The target is a cyclic nucleotide-binding domain-containing protein from an unclassified Candidatus Omnitrophota bacterium. Its site combines a long helical face with a neighboring pocket of strands and loops.

Target sequence: MENFENIIAGHKFLEGLDKNFLKKIVRCATAVEFGAGKHIFRQGDTAENFYLLIKGRVAVGLDSPEKGTLLVETLSAGEVLGWSWLVPPHKWRFNATATSATYAIVINGEKLRLLCEDDHELGFEITKRFLNVIATRLEMANLQLLDLYTLRKDVKEMILK

Starting minibinder, 63 residues: MRFRFASDEEVERYAKAFKALLRRISSVIKNGGSSKSSYKFFLRILYRLYDEFRKNGLLFALQ

A model of the two together, with the target as the first chain:
């Protein structure tokens, strides 16, 4: 990584954020690599960190002993993995697995929560950005629901709770 | 978290719920401005969304 701060500042999630806020976030951040097949976190784990994906692909889903992994979503470069760290009880509700070699920025959620409480302008920017992420994912889920209903009606019986 | 045995009416209900949530989130973002009160308001909305998603099986949104 030639310039850690520039990579963080260039990530879509942090686009347009004030430079002073970016410097604070960099202090909460480290780089991580996951090999293909590596579990990043599992359902029920404490949600201490979240991830800005730089390269690679991450599958989000649940495991079924009978059917294997139920895929909910696939995330890639420019996307954010995880917002459960923000809200009690700070627990992941799904599994995250790298499906290819993945490079990510890991942000310490506890430290970032403290920064947001210390500076509500930063807190506003962070929560606003997560609301936008959620909105995008709901839109994609709605399109998938309509597509699944229309084209693959009988397959719906295989989708778990 | 459930699409596995949806009737036509259930699919329409889920689609309407997703659309309503999208409108609510968009309104919160548009009307939030910037300030200390806006941060706490957005955080409270995230708390409610997390709980709604957990209870209603919107697995996708919990990531």
């Amino acid at each position: 990584m030639e310039n850690f701060e520039n990579i963080i500042a260039g990530h879509k999630f942090l686009e347009g954020l004030d430079k002073n806020f970016l410097k604070k976030i960099v202090r909460c951040a480290t780089a991580v690599e996951f090999g293909a097949g590596k579990h990043i976190f599992r359902q029920g784990d404490t949600a201490e960190n979240f991830y800005l994906l730089i390269k690679g692909r991450v599958a989000v889903g649940l495991d079924s002993p009978e059917k294997g992994t139920l895929l909910v979503e696939t995330l890639s470069a420019g996307e954010v993995l995880g917002w459960s760290w923000l809200v009690p009880p700070h627990k992941w509700r799904f599994n995250a697995t790298a499906t290819s070699a993945t490079y990510a920025i890991v942000i310490n959620g506890e430290k970032l929560r403290l920064l947001c409480e210390d500076d509500h302008e930063l807190g506003f920017e962070i929560t606003k950005r997560f609301l936008n992420v959620i909105a995008t994912r709901l839109e994609m889920a709605n399109l998938q629901l309509l597509d699944l209903y229309t084209l693959r009606k009988d397959v719906k019986e295989m989708i778990l709770k | 978290m459930r699409f596995r045995f949806a009737s036509d009416e259930e699919v329409e209900r889920y689609a309407k719920a997703f659309k309503a949530l999208l409108r609510r989130i968009s309104s919160v973002i548009k009307n939030g401005g910037s300030s200390k009160s806006s941060y706490k308001f957005f955080l409270r909305i995230l708390y409610r969304l997390y709980d709604e998603f957990r209870k209603n099986g919107l697995l996708f949104a919990l990531q």

The binder's first helix lies along target residues K128 to Y149, its second runs from target H120 toward W83, and its tail reaches F94 and R137. Numbers above 63 always belong to the target, and lower ones belong to the binder unless marked otherwise. All structures and binding effects here are computed, not measured, and may be mistaken. Each design is made from and compared with the baseline, the best design so far.

The first change is F53->R, at a second-helix residue resting against target W83, I134 and L138. It is predicted to be tolerated, with no gain, and is not kept. Arginine stays on W83 but trades the two aliphatic partners for R93, F94 and a hydrogen bond to S84, perhaps an even exchange.

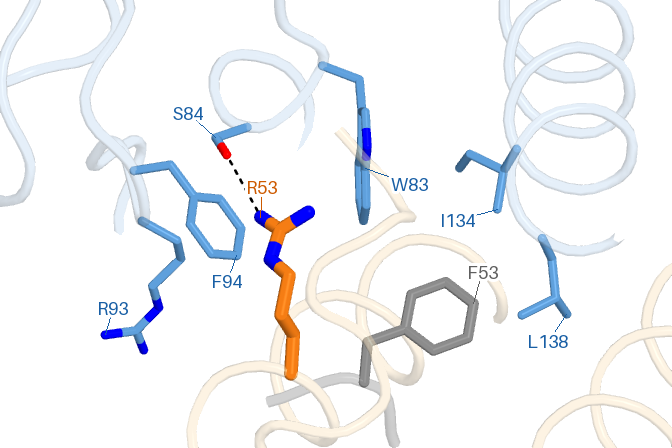
F53->R with target W83, S84, R93, F94, I134 and L138, showing the old side chain gray, the new one orange and target residues blue. The close-ups each come from a single predicted structure, whose polar contacts are dashed; only those that persist from model to model count as bonds in the text.

Next comes R4->M + L43->M. R4, in the opening loop, has no stable partner, while L43, in the second helix, grazes L86, E117 and T127. The pair is predicted to be neutral, and the baseline stands. M43 settles against L86 and T127 and the M4 backbone bonds to R152, but lost first-helix contacts may offset this.

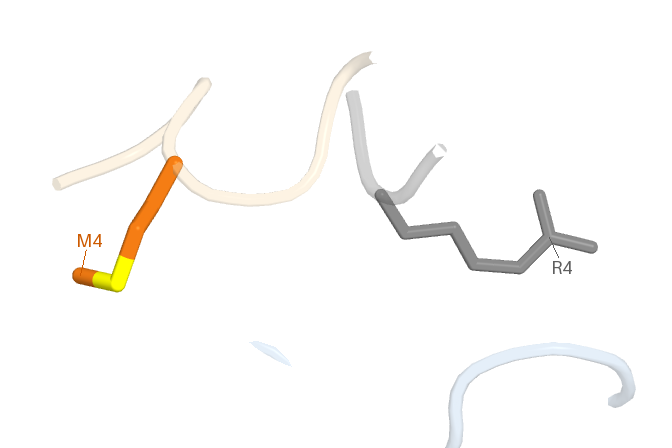
R4->M, with the old binder laid onto the new pose and no target residue near enough to draw.

G32->S + L62->I alters a first-helix glycine that brushes F124 and a tail leucine that touches R93 and bonds to S84 through its backbone. The combination is predicted to be severely damaging and is dropped. No reliable pose emerges, so contacts cannot explain the loss or assign it to either change.

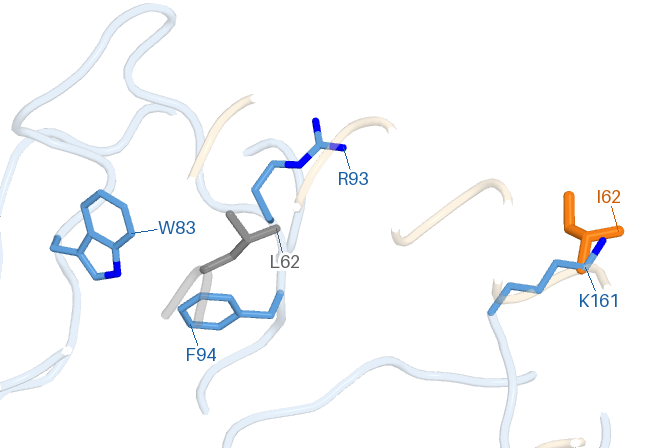
L62->I laid onto the earlier pose, near target W83, R93, F94 and K161.

Q63->Y replaces the last residue, which sits against target V60, F94 and R137 and pairs its backbone with G82 and W83. This is predicted to be advantageous and becomes the baseline. Tyrosine loses the W83 bond but adds V72, E73, L75 and a backbone bond to R137, so its ring probably fills the pocket more completely. Binder R2 also gains a salt bridge with E73.

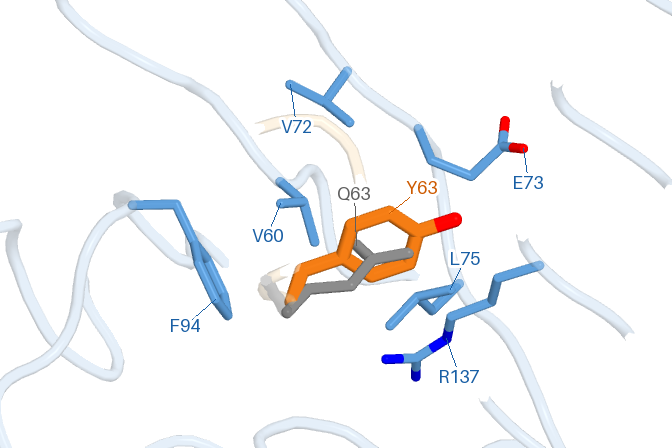
Q63->Y among target V60, V72, E73, L75, F94 and R137.

F18->I + Y47->S removes a ring from each helix. F18 touches L138, A141, N142 and L145, and Y47 touches V87 and P88. Together the changes are predicted to be advantageous, and both are carried forward. I18 gives up L145 and S47 gives up P88, while Y50 gains P89 and R93. Smaller side chains may let the helices seat better, though neither change can be credited alone.

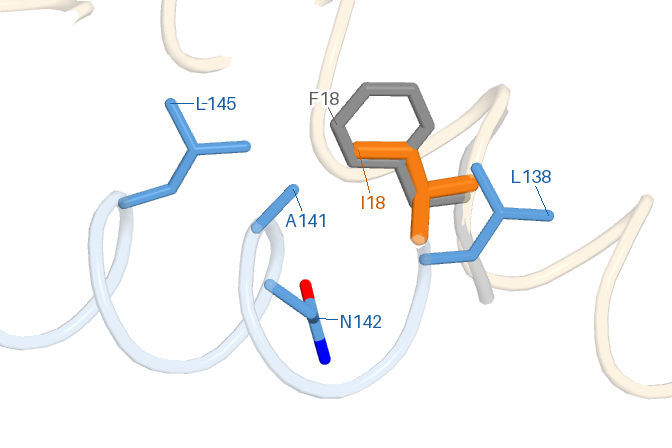
F18->I beside target L138, A141, N142 and L145.

In the tail, L59->E puts a charge where leucine leans on target L62. The prediction is that it is tolerated, leaving the baseline in place. A salt bridge with R93 replaces the nonpolar contact and appears to be worth about as much.

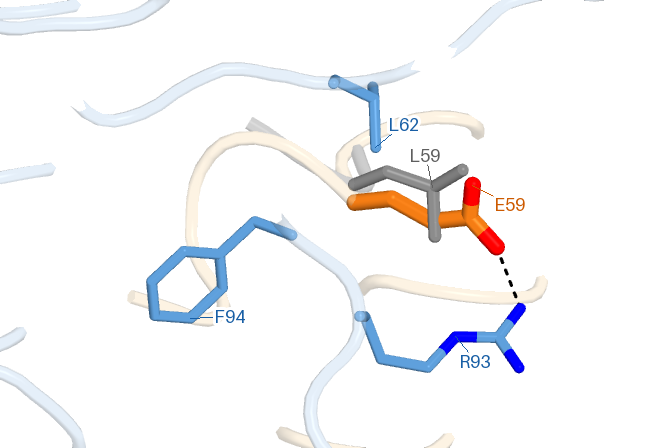
L59->E near target L62, R93 and F94.

R54->Y + Y63->K changes a second-helix arginine lying against the like-charged R93, along with the tyrosine in the pocket. The design is set aside because the pair is predicted to be damaging. The pose shifts, with Y54 meeting target L62, R93 and F94 and K63 leaving the pocket for L148. The vacated pocket is a plausible cause, although the changes are not separated.

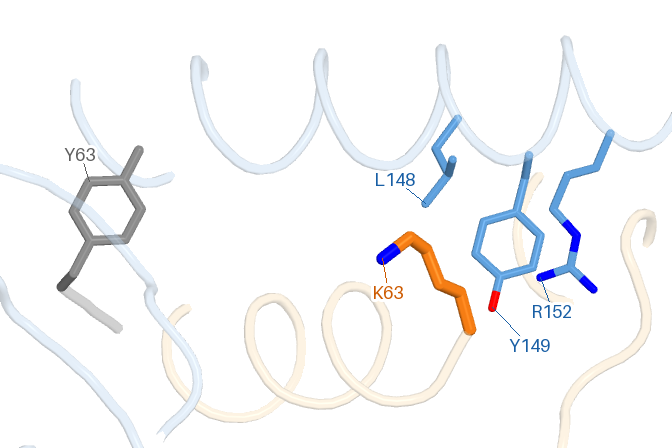
Y63->K near target L148, Y149 and R152, with the old binder laid onto the new pose.

R2->W + Y39->H acts at both ends of the site. R2 touches V72 and A141 and bonds to E73 and Q144. Y39, in the second helix, nestles among C116, H120, G123, F124 and T127 and hydrogen-bonds to E117. This pair is predicted to be strongly damaging and is discarded. W2 retains only V72 and H39 only H120, suggesting that two anchors weaken at once.

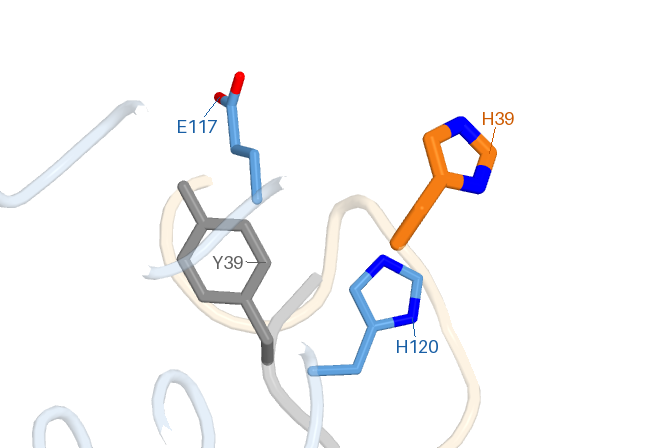
Y39->H near target E117 and H120, with the old binder laid onto the new pose.

R4->A shortens a residue whose backbone, in this baseline, bonds to R152. It is predicted to be tolerated and is not adopted. Alanine only skims R152, so neither that bond nor the arginine side chain seems essential.

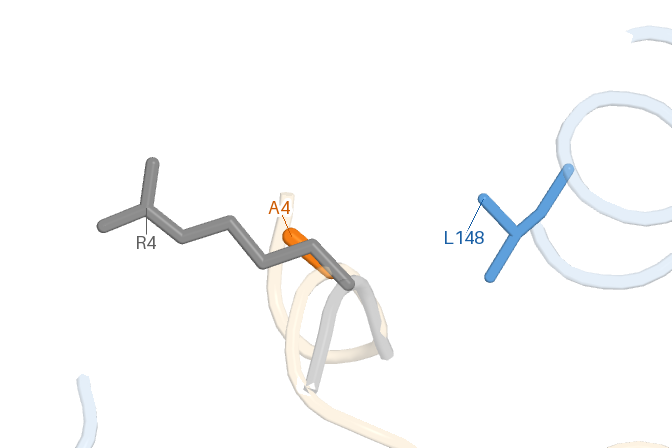
R4->A with target L148.

Next door, F3->L replaces a ring lying across A141, Q144 and L145. The change is predicted to be damaging, so F3 stays. Leucine reaches only L145, M1 loses L148, and R2 loses V72 and E73. The ring probably holds the opening loop against the target.

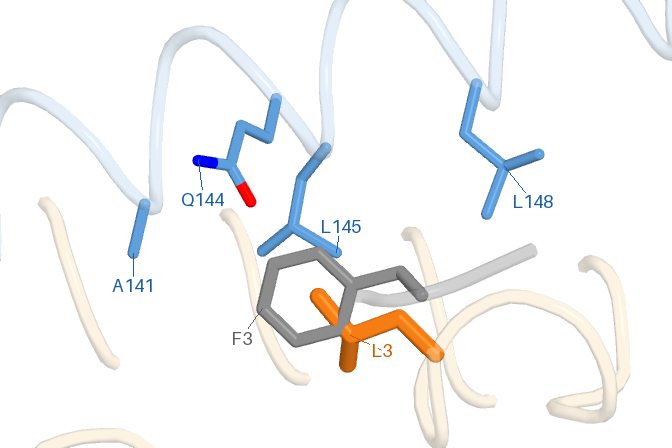
F3->L beside target A141, Q144, L145 and L148.

L22->F enlarges a first-helix side chain that meets A135, L138 and E139. Predicted to be damaging, it is left behind. Phenylalanine loses L138, and Y14 comes away from L145, as though the rigid ring disturbs the seating of the helix.

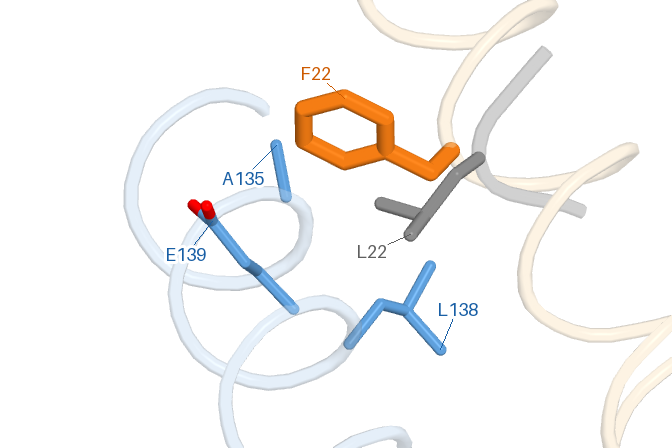
L22->F against target A135, L138 and E139.

L59->P returns to the tail leucine resting on target L62. Proline is predicted to be tolerated, without displacing the baseline. It keeps that contact and adds F94, and the loop apparently accommodates its restricted backbone.

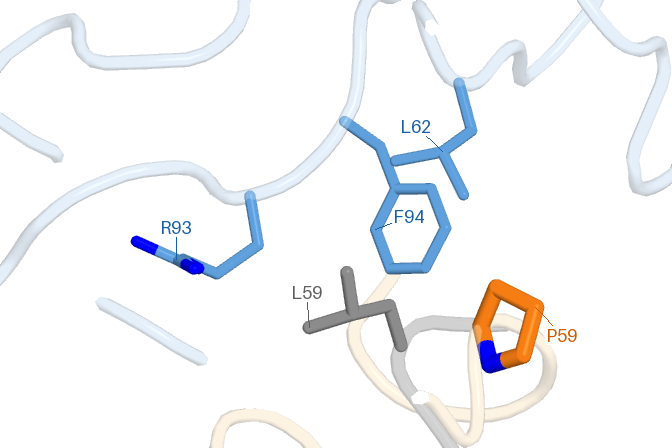
L59->P near target L62, R93 and F94.

R4->W places a large ring where arginine offers only its backbone bond to R152. The predicted effect is neutral, and R4 remains. Tryptophan preserves the bond and adds L148 and L151, but extra packing at this edge seems to count for little.

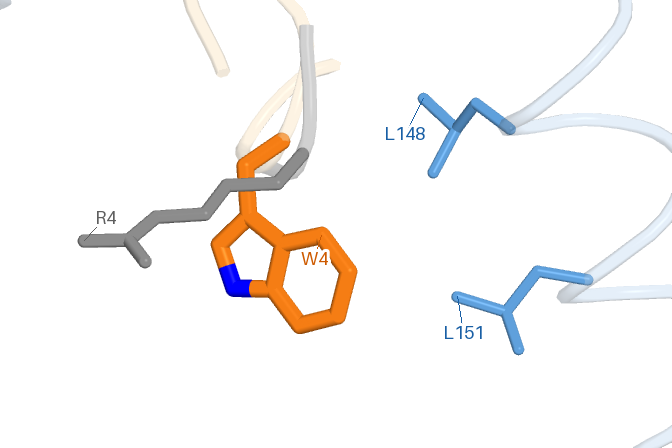
R4->W beside target L148 and L151.

A61->R lengthens a tail residue whose backbone bonds to W83. It is predicted to be damaging and is not retained. Arginine loses that bond, touches R137, M140 and A141, and bonds to E73 and Q144. Because R2 loses its own bridge to E73, the two arginines probably compete for one partner.

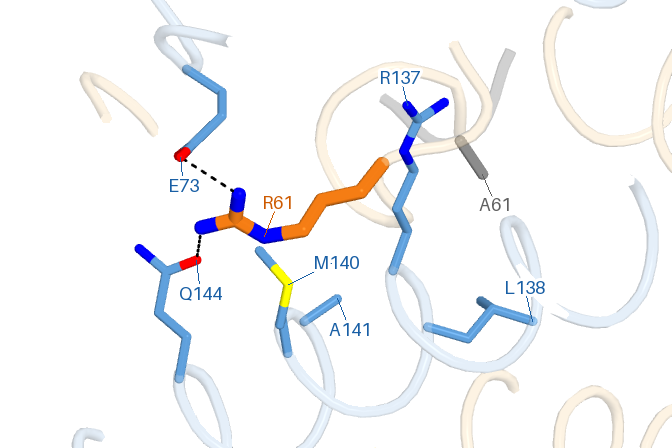
A61->R among target E73, R137, L138, M140, A141 and Q144.

In A6->P + F42->S, the loop alanine has a backbone bond to R152, and the second-helix phenylalanine covers F124, T127, K128 and L131. The baseline holds, as the pair is predicted to be damaging. P6 keeps the bond and adds L148, while S42 touches F124 and hydrogen-bonds to T127. Lost nonpolar burial may be responsible, but R2 also leaves E73, and proline could contribute.

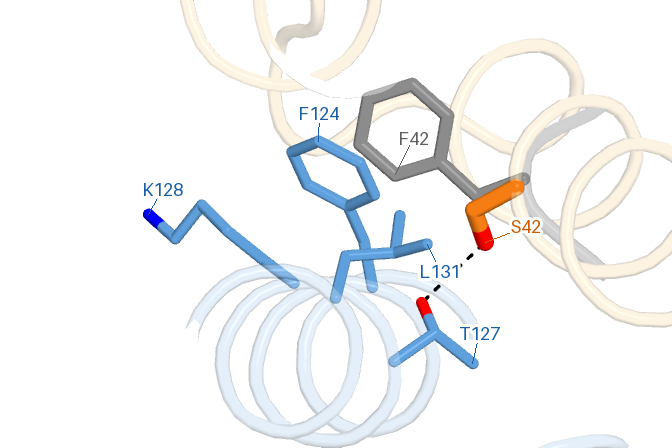
F42->S with target F124, T127, K128 and L131.

L22->M revisits the leucine on A135, L138 and E139. Methionine is predicted to be tolerated but is not carried forward. It exchanges A135 for N142 and keeps the other two, so a flexible chain seems to fit where phenylalanine does not.

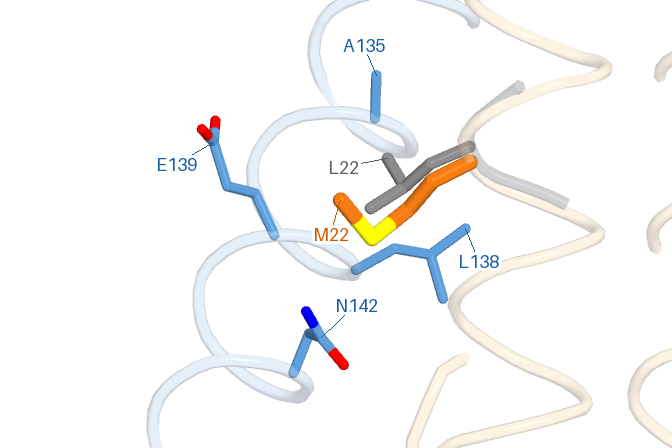
L22->M near target A135, L138, E139 and N142.

L59->E + L62->V changes two tail leucines, the first touching target L62 and the second W83 and R93. The combination is predicted to be tolerated, and the baseline is unchanged. E59 again bridges to R93, and valine keeps both of its predecessor's partners, which likely explains the small difference.

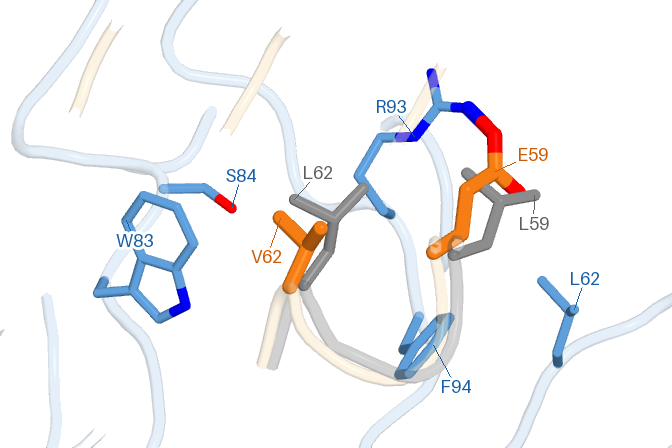
L59->E + L62->V with target L62, W83, S84, R93 and F94.

The best design overall carries F18->I + Y47->S + Q63->Y. Together these are predicted to be highly advantageous over the start, and the interface is modelled with confidence.

Final sequence: MRFRFASDEEVERYAKAIKALLRRISSVIKNGGSSKSSYKFFLRILSRLYDEFRKNGLLFALY

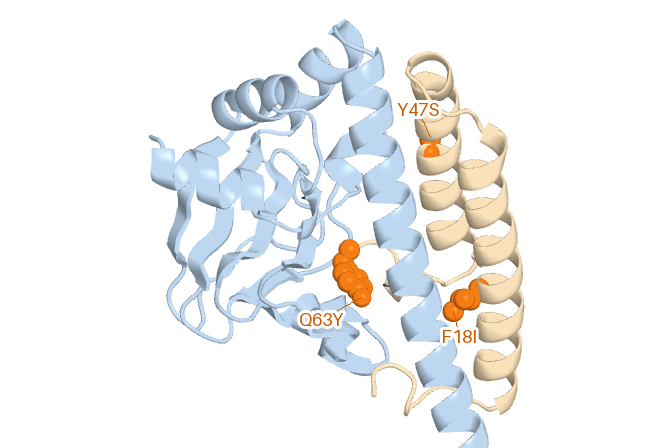
The final complex, with the target pale blue, the binder pale orange and side chains that differ from the start as orange spheres.

The predictions favor a binder that spans the site with a few well-placed rings. The clearest cases are tyrosine at 63, in the pocket by target V60, V72, L75 and F94, and phenylalanine at 3, across A141 to L145. They also favor keeping Y39 and F42 around F124 and T127, and R2 opposite E73, although these are changed only in pairs. Along the helices, they prefer leucine or methionine at 22 and the smaller combination of I18 and S47.

Positions 4 and 59 accept varied chemistry without predicted gain, and arginine at 53 is tolerated in the starting design. The things to avoid are a bulky ring at 22, an arginine at 61 that contests E73, the pairing of S32 with I62, and changes that pull the opening loop or the last residue off the target.